# Fitting a nanobody to a helical site with mixed chemistry

How can one binder satisfy a surface where oily side chains lie among charges of both signs? Nonpolar groups favor burial, whereas charged groups resist losing water unless they find a partner. This is the problem posed by a largely helical site on a carboxymuconolactone decarboxylase-like domain-containing protein from Corynebacterium. Our binder is a 115-residue nanobody (VHH). All structures and binding effects here come from computation, not measurement.

Target sequence: MTPRHVPKEIIEMFYPPMQFLRDNTDPDHAHLVCVRATAVNGCPVCTAIHRRNAREHGWSEDYILKVEQWTRHAREFSETEALVLELADALTELEDTPESLSEDLWERATEAFGEEYVRALIVGAVGVNSYNRLGIAFQQDPKKVLRVTEFDLVPAEER

Starting nanobody: EVQLVESGGGLVQTGDSLRLSCAASGSTSGISVMAWFRQAPGKQRELVARVNLFGYTYYADFAKVRFTISRDTAKQTVYLQMSSLRPEDTAVYYCAVRGFFDAYWGQGTQVTVSS

Backbone model:
Amino acid sequence: MTPRHVPKEIIEMFYPPMQFLRDNTDPDHAHLVCVRATAVNGCPVCTAIHRRNAREHGWSEDYILKVEQWTRHAREFSETEALVLELADALTELEDTPESLSEDLWERATEAFGEEYVRALIVGAVGVNSYNRLGIAFQQDPKKVLRVTEFDLVPAEER
Amino acid sequence: EVQLVESGGGLVQTGDSLRLSCAASGSTSGISVMAWFRQAPGKQRELVARVNLFGYTYYADFAKVRFTISRDTAKQTVYLQMSSLRPEDTAVYYCAVRGFFDAYWGQGTQVTVSS
């Protein structure tokens, strides 16, 4: 599989939804949305990126893996964490029916966070889903992308 | 497009302090991590420090004591305060920001520390 060129300006079109998520939600909730949606979509480059971002945020590798497979570990998440993960799933695994984001989930989430916060989570889920499609469509190489965006150590031959 | 403009480099003497600035402009809504790198003649480019949008910092071992990174989110600017400078700090200093699939780099500013 050969990486396909994507101009930076195309990637930049999707920055505003991600900034909106980061500016309007708890950092832990933002990482929950990104890590979980990415795991469901199976984007290799986005998985590498969001795992690194989560580690830089302070999450253990064990916790990251639990988030990626959260439905197998549901009892290990608080009620509010589970609501965020449910929202990520509802907006990622769209069903054939218009009730993909159920009235029950909407009501529980808005009661817990308020509508403004829920809108930010939804916009973030849409944004990360869009990046998952871009990563898949343009076949971005996880190793190369991590290397050129690695701010710990950068090999000279790759810059 | 993200554009980065470094400033504040120059010639200084051992023991001096210097503050580098980097102003980001353009499509800056995607910036979550800003960093300083340096490259000395004949050496590989190396991380000096990075800071995320929440203010959490990371420093290379050589920088931990003498250098401080900070950002001014209102001005979309990152700073590197360098203290107790030594000749081995002589390098071109680069501002960088992390994009999603790639990074953006400034042109660099020269810092020269004389004995």

Numbering is sequential along each chain, with no antibody scheme applied. At the start, the nanobody's third binding loop, CDR3, lays two phenylalanines against the target's helices, while loop and framework residues surround target Phe151. Each mutant carries substitutions in the binder and is compared with the baseline, the best design so far.

## 1. Ala103→Tyr

Problem: True or false: with Ala103→Tyr, the nanobody is predicted to bind less well than the baseline.

Solution: True, far less well. In CDR3, Ala103 rests against target Phe151, and its backbone hydrogen-bonds to target Lys8. The mutant has no reliable modelled pose, but a plausible inference is that a phenol ring overfills a space suited to a methyl group. Alanine stays.

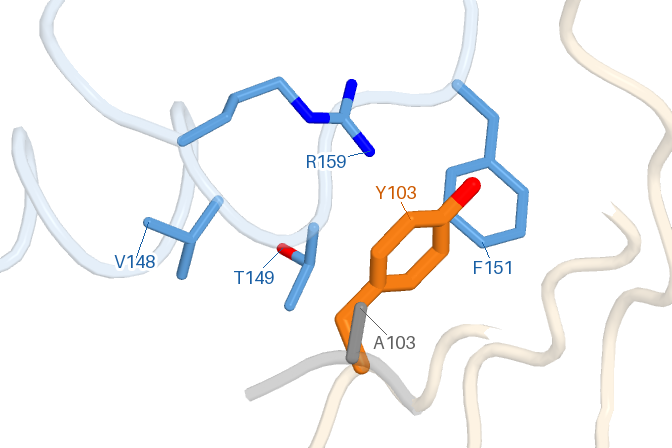
Ala103→Tyr overlaid on the baseline pose, with the old side chain gray, the new one orange and target residues, including Thr149 and Phe151, blue. The close-ups each come from a single predicted structure, whose polar contacts are dashed; the description keeps to bonds found in a majority of the models.

## 2. Ala103→Glu

Problem: Tag the predicted binding of Ala103→Glu as better, worse or tied.

Solution: Worse. Glutamate brings length and charge to where alanine meets target Phe151. Its contacts are uncertain, but the nearby positive charge of target Lys8 apparently cannot repay the cost of accommodating it. The baseline stands.

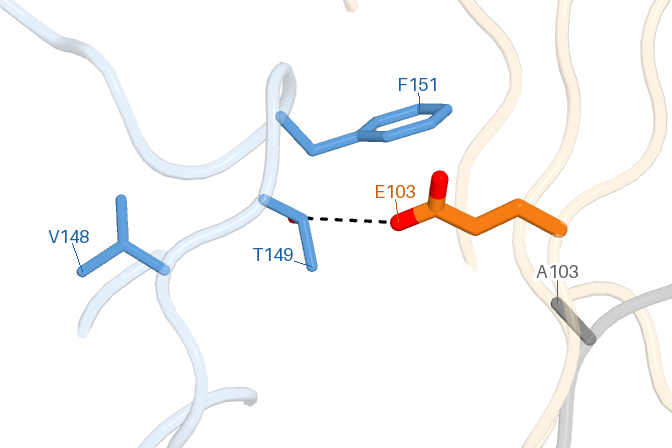
Ala103→Glu beside target Val148, Thr149 and Phe151.

## 3. Ala103→His

Problem: Is Ala103→His expected to weaken the interaction?

Solution: Yes, greatly, so alanine remains. Histidine cannot be placed with confidence at alanine's contact with target Phe151. Three chemically different, larger replacements all lose, which suggests a size limit, with rigid rings tolerated least.

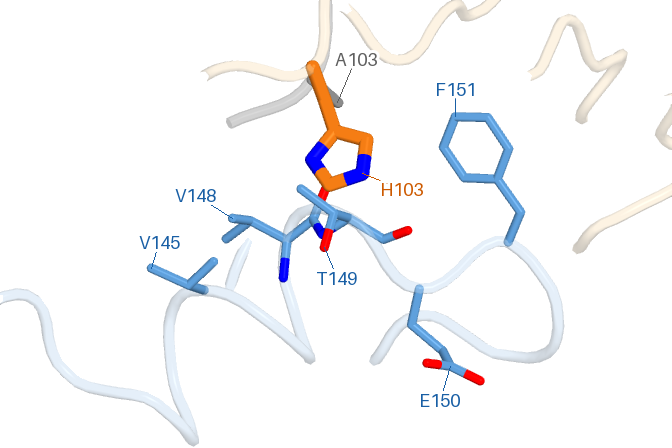
Ala103→His overlaid on the baseline pose near target Thr149, Glu150 and Phe151.

## 4. Gly30→Ala + Arg50→Phe + Leu53→Phe

Problem: Classify Gly30→Ala + Arg50→Phe + Leu53→Phe as enhancing, reducing or neutral for predicted affinity.

Solution: About neutral, so none is kept. In CDR1, Ala30 packs against target Tyr15, which glycine only grazes. In CDR2, Phe53 reaches target Tyr15, Met18 and Arg22, where leucine merely brushes Arg22. Binder position 50 trades contact with target Phe151 and a salt bridge to Asp152 for packing against Glu56 and Leu153.

The pose shifts, adding framework contacts with target Leu153 but losing contacts with target Glu12 and Gln19. Gains and losses may simply cancel.

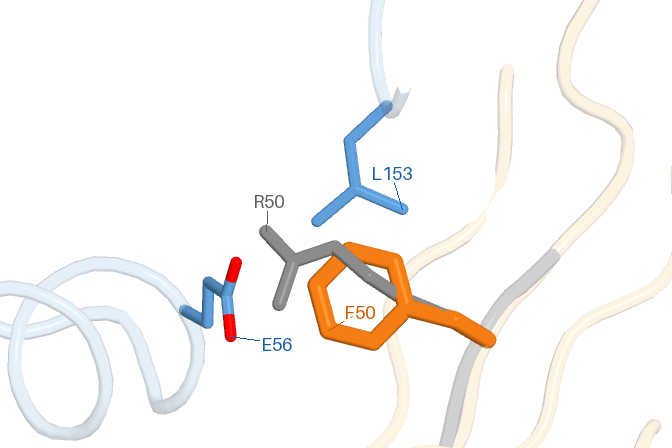
Arg50→Phe near target Glu56 and Leu153, with the old binder overlaid on the new pose.

## 5. Tyr104→Lys

Problem: Report the expected binding outcome of Tyr104→Lys.

Solution: Likely impaired relative to the baseline. CDR3's Tyr104 lies against target Lys8 and Glu12 and hydrogen-bonds to Glu12 and Tyr15. The mutant's pose is unresolved. Lysine could in principle pair with that glutamate, but it lacks the ring and may repel target Lys8. Tyrosine stays.

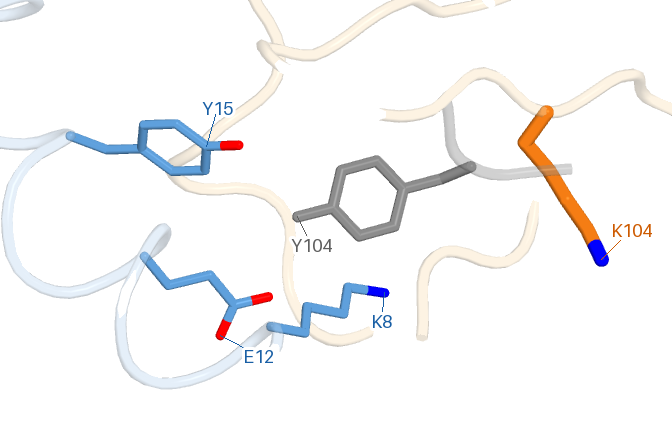
Tyr104→Lys with target Lys8, Glu12 and Tyr15.

## 6. Phe101→Tyr

Problem: True or false: Phe101→Tyr lowers predicted affinity.

Solution: True, and phenylalanine is retained. This CDR3 ring occupies a mostly nonpolar target pocket that includes Ile11, Val45, Ile49 and Leu134. No dependable pose emerges for tyrosine. Its only addition is a hydroxyl, which may crowd the pocket or shed water without finding a hydrogen-bond partner.

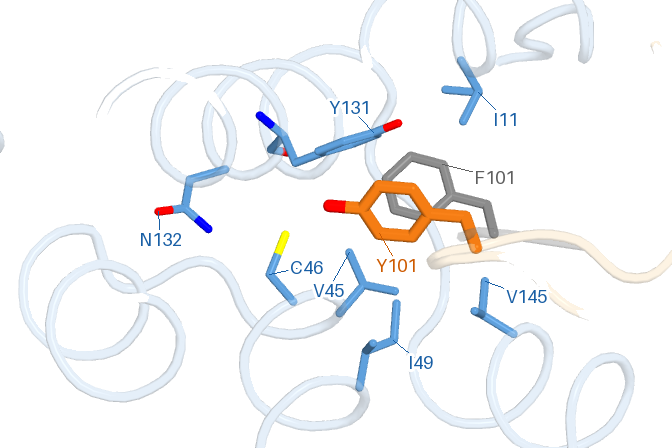
Phe101→Tyr overlaid on the baseline pose among target Ile11, Val45, Ile49 and Tyr131.

## 7. Phe100→Val + Phe101→Tyr + Asp102→Tyr

Problem: Is Phe100→Val + Phe101→Tyr + Asp102→Tyr better, worse or tied in computed binding?

Solution: Worse, leaving CDR3 unchanged. Binder Phe100 contacts target Ile49, His50 and Tyr131, and binder Asp102 forms a salt bridge with target Lys8. The new contacts are uncertain, but valine offers less surface and Tyr102 lacks the negative charge. Since Phe101→Tyr already loses alone, the cost of the other two is unknown.

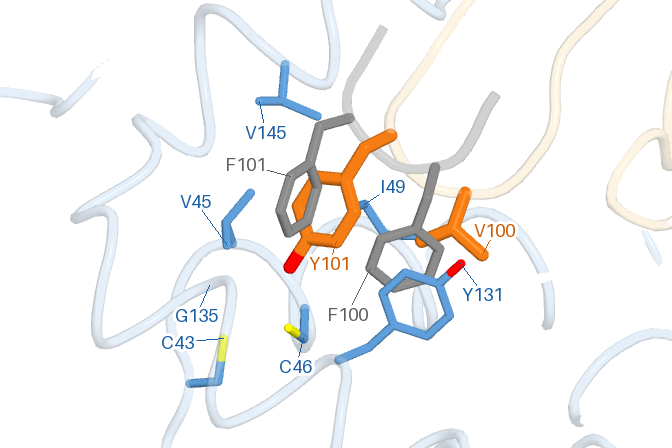
Phe101→Tyr + Phe100→Val overlaid on the baseline pose near target Val45, Ile49 and Tyr131.

## 8. Arg98→Tyr

Problem: Does Arg98→Tyr weaken the modelled interaction?

Solution: Yes, severely. Despite lying near the like charge of target Arg52, CDR3's Arg98 forms a salt bridge with target Glu56, hydrogen-bonds to the backbone of Thr149 and packs against Phe151. The mutant yields no trustworthy pose. Tyrosine probably cannot replace that combination of reach and charge, and arginine stays.

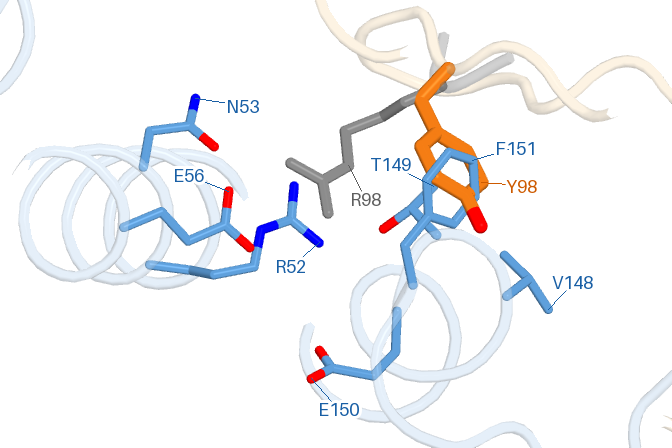
Arg98→Tyr overlaid on the baseline pose near target Arg52, Glu56, Thr149 and Phe151.

## 9. Ile31→Trp

Problem: Classify the predicted effect of Ile31→Trp as affinity-enhancing, affinity-reducing or neutral.

Solution: Affinity-enhancing, and this mutant becomes the baseline. In CDR1, Ile31 hardly reaches target Arg22. Tryptophan spreads across target Met18, Leu21, Arg22, Ala30 and Cys34, suggesting that its broad indole fills a largely nonpolar hollow that isoleucine leaves vacant.

Elsewhere, binder Val2 gains contact with target Glu12 and binder Leu53 with target Asn53, while binder Ser29 loses its backbone hydrogen bond to target Arg22.

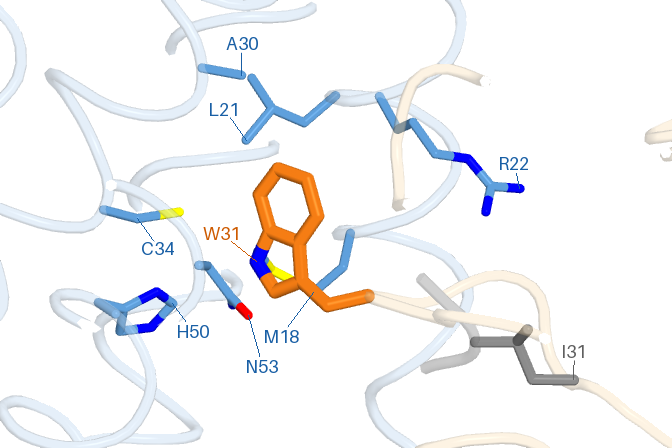
Ile31→Trp among target Met18, Leu21, Arg22, Ala30 and Cys34, with the old binder overlaid on the new pose.

## 10. Leu53→Lys

Problem: What binding outcome do you expect from Leu53→Lys?

Solution: Likely much impaired, so the baseline holds. CDR2's Leu53 now rests against target Asn53. Lysine's placement is uncertain, but it brings a positive charge into the neighborhood of target Arg22, so repulsion or charge burial could explain the loss.

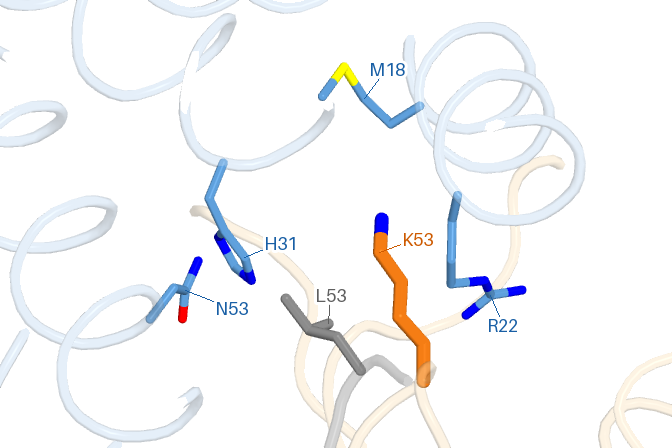
Leu53→Lys overlaid on the baseline pose near target Met18, Arg22, His31 and Asn53.

## 11. Arg98→Met + Phe100→Tyr + Asp102→Ser

Problem: True or false: with Arg98→Met + Phe100→Tyr + Asp102→Ser, predicted binding falls below the baseline.

Solution: True, by a wide margin, and all three are dropped. Methionine and serine cannot keep CDR3's salt bridges to target Glu56 and Lys8, while Tyr100 adds a hydroxyl to a ring lying against target His50 and Tyr131. The pose is unresolved, and any of these changes could contribute.

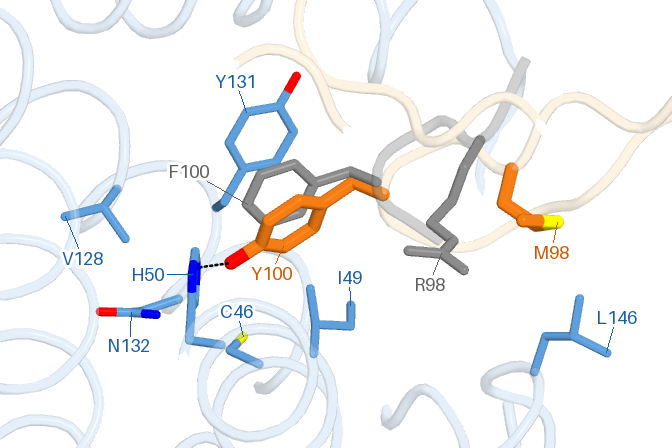
Phe100→Tyr + Arg98→Met with target Ile49, His50 and Tyr131.

## 12. Tyr58→Glu + Arg98→Asn + Tyr104→Leu

Problem: Tag Tyr58→Glu + Arg98→Asn + Tyr104→Leu as better, worse or tied in expected binding.

Solution: Far worse, so none carries forward. CDR2 loses the ring that contacts target Val154. In CDR3, asparagine lacks the charge to pair with target Glu56, and leucine cannot reproduce tyrosine's hydrogen bonds to target Glu12 and Tyr15. Lost polar pairing is a reasonable explanation, although no reliable pose confirms it.

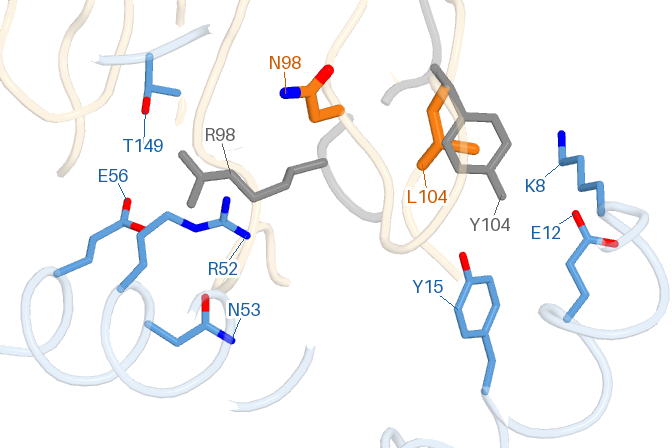
Arg98→Asn + Tyr104→Leu with target Glu12, Tyr15, Arg52 and Glu56.

## 13. Thr28→Ile + Leu53→Ala + Val97→Ile

Problem: Does Thr28→Ile + Leu53→Ala + Val97→Ile weaken the interaction?

Solution: No, it is predicted to tighten greatly, and all three enter the baseline. In CDR2, Ala53 packs against target Arg22, whereas leucine meets target Asn53. Position 28 in CDR1 and position 97 in CDR3 only skim target Tyr15 and Phe151, respectively, both before and after.

In CDR1, Ser27 gains a backbone hydrogen bond to target Lys8, Ser29 meets target Tyr15, and Trp31 hydrogen-bonds to the backbone of target Met18. Binder Val2 and Arg50 release target Glu12 and Phe151, respectively. The loops may settle more snugly, but the direct contacts do not explain so large a gain, and no single substitution can take credit.

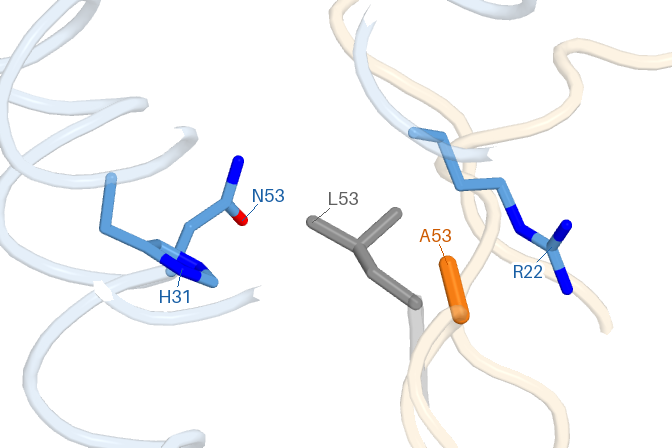
Leu53→Ala with target Arg22, His31 and Asn53.

## 14. Phe54→Met + Ala96→Leu + Phe100→Tyr

Problem: Classify Phe54→Met + Ala96→Leu + Phe100→Tyr as enhancing, reducing or neutral for computed affinity.

Solution: Strongly reducing, so the baseline is retained. CDR2's Phe54 spans target Arg22, Pro27, Ala30, His31 and His57. In CDR3, Ala96 meets target Phe151, and Phe100 meets target Met18, Ile49, His50 and Tyr131. Without a credible mutant pose, the causes remain inferences: methionine may cover less surface, leucine may crowd target Phe151, and tyrosine may bury an unpaired hydroxyl.

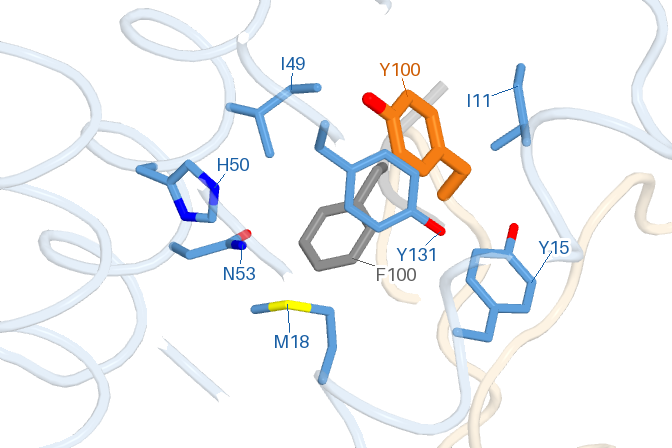
Phe100→Tyr with target Met18, Ile49, His50 and Tyr131.

## 15. Tyr56→Thr + Arg98→Lys + Phe100→Leu

Problem: Report the expected binding outcome of Tyr56→Thr + Arg98→Lys + Phe100→Leu.

Solution: Likely far weaker than the baseline, which stays. In CDR2, Tyr56 packs against target His57 and Gly58, whereas threonine only grazes Glu56 and His57. In CDR3, Lys98 keeps the salt bridge to target Glu56 but loses Phe151, and Leu100 retains only target Tyr131. Binder Asn52 and Phe54 also lose hold of target His57. Preserving charge appears insufficient when so much packing disappears.

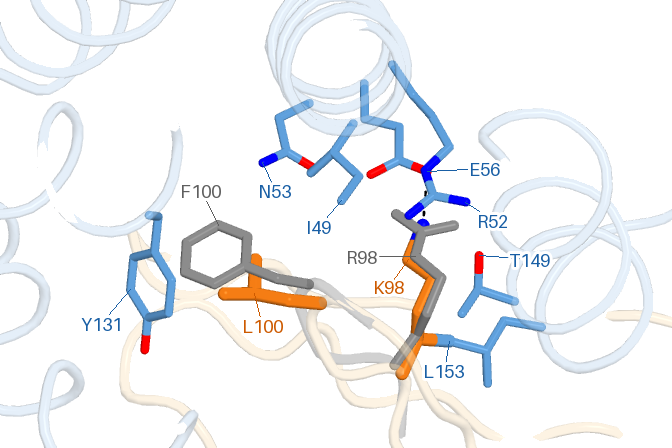
Arg98→Lys + Phe100→Leu with target Arg52, Glu56, Tyr131 and Thr149.

## What this target wants from a binder

The best design carries Thr28→Ile + Ile31→Trp + Leu53→Ala + Val97→Ile and is predicted to bind far better than the starting nanobody, with a confidently modelled interface.

Final sequence: EVQLVESGGGLVQTGDSLRLSCAASGSISGWSVMAWFRQAPGKQRELVARVNAFGYTYYADFAKVRFTISRDTAKQTVYLQMSSLRPEDTAVYYCAIRGFFDAYWGQGTQVTVSS

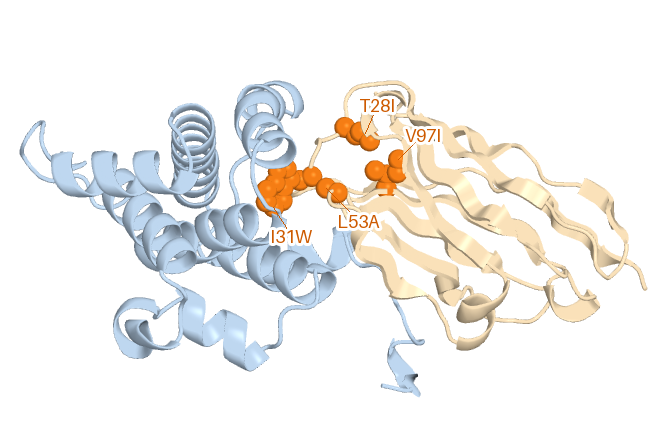
The final complex, with the target pale blue, the binder pale orange and side chains that differ from the start as orange spheres.

The predictions favor broad aromatic side chains against the target's helices. Single substitutions support binder Trp31, by target Met18 and Leu21, and binder Phe101, by target Val45 and Ile49. Binder Phe54, Tyr56 and Phe100 also carry packing, though their support comes only from combined substitutions.

They also favor matched polar partners: binder Arg98 for target Glu56, binder Asp102 for target Lys8, and a hydrogen-bonding tyrosine at binder position 104. Alanine suits binder position 103 and possibly 96, while Ala53 is favored as a set with Ile28 and Ile97.

On the binder, the predictions argue against bulk at 103, a ring hydroxyl at 101, lysine at 53 or 104, and combinations that strip away CDR3's salt bridges or aromatic packing.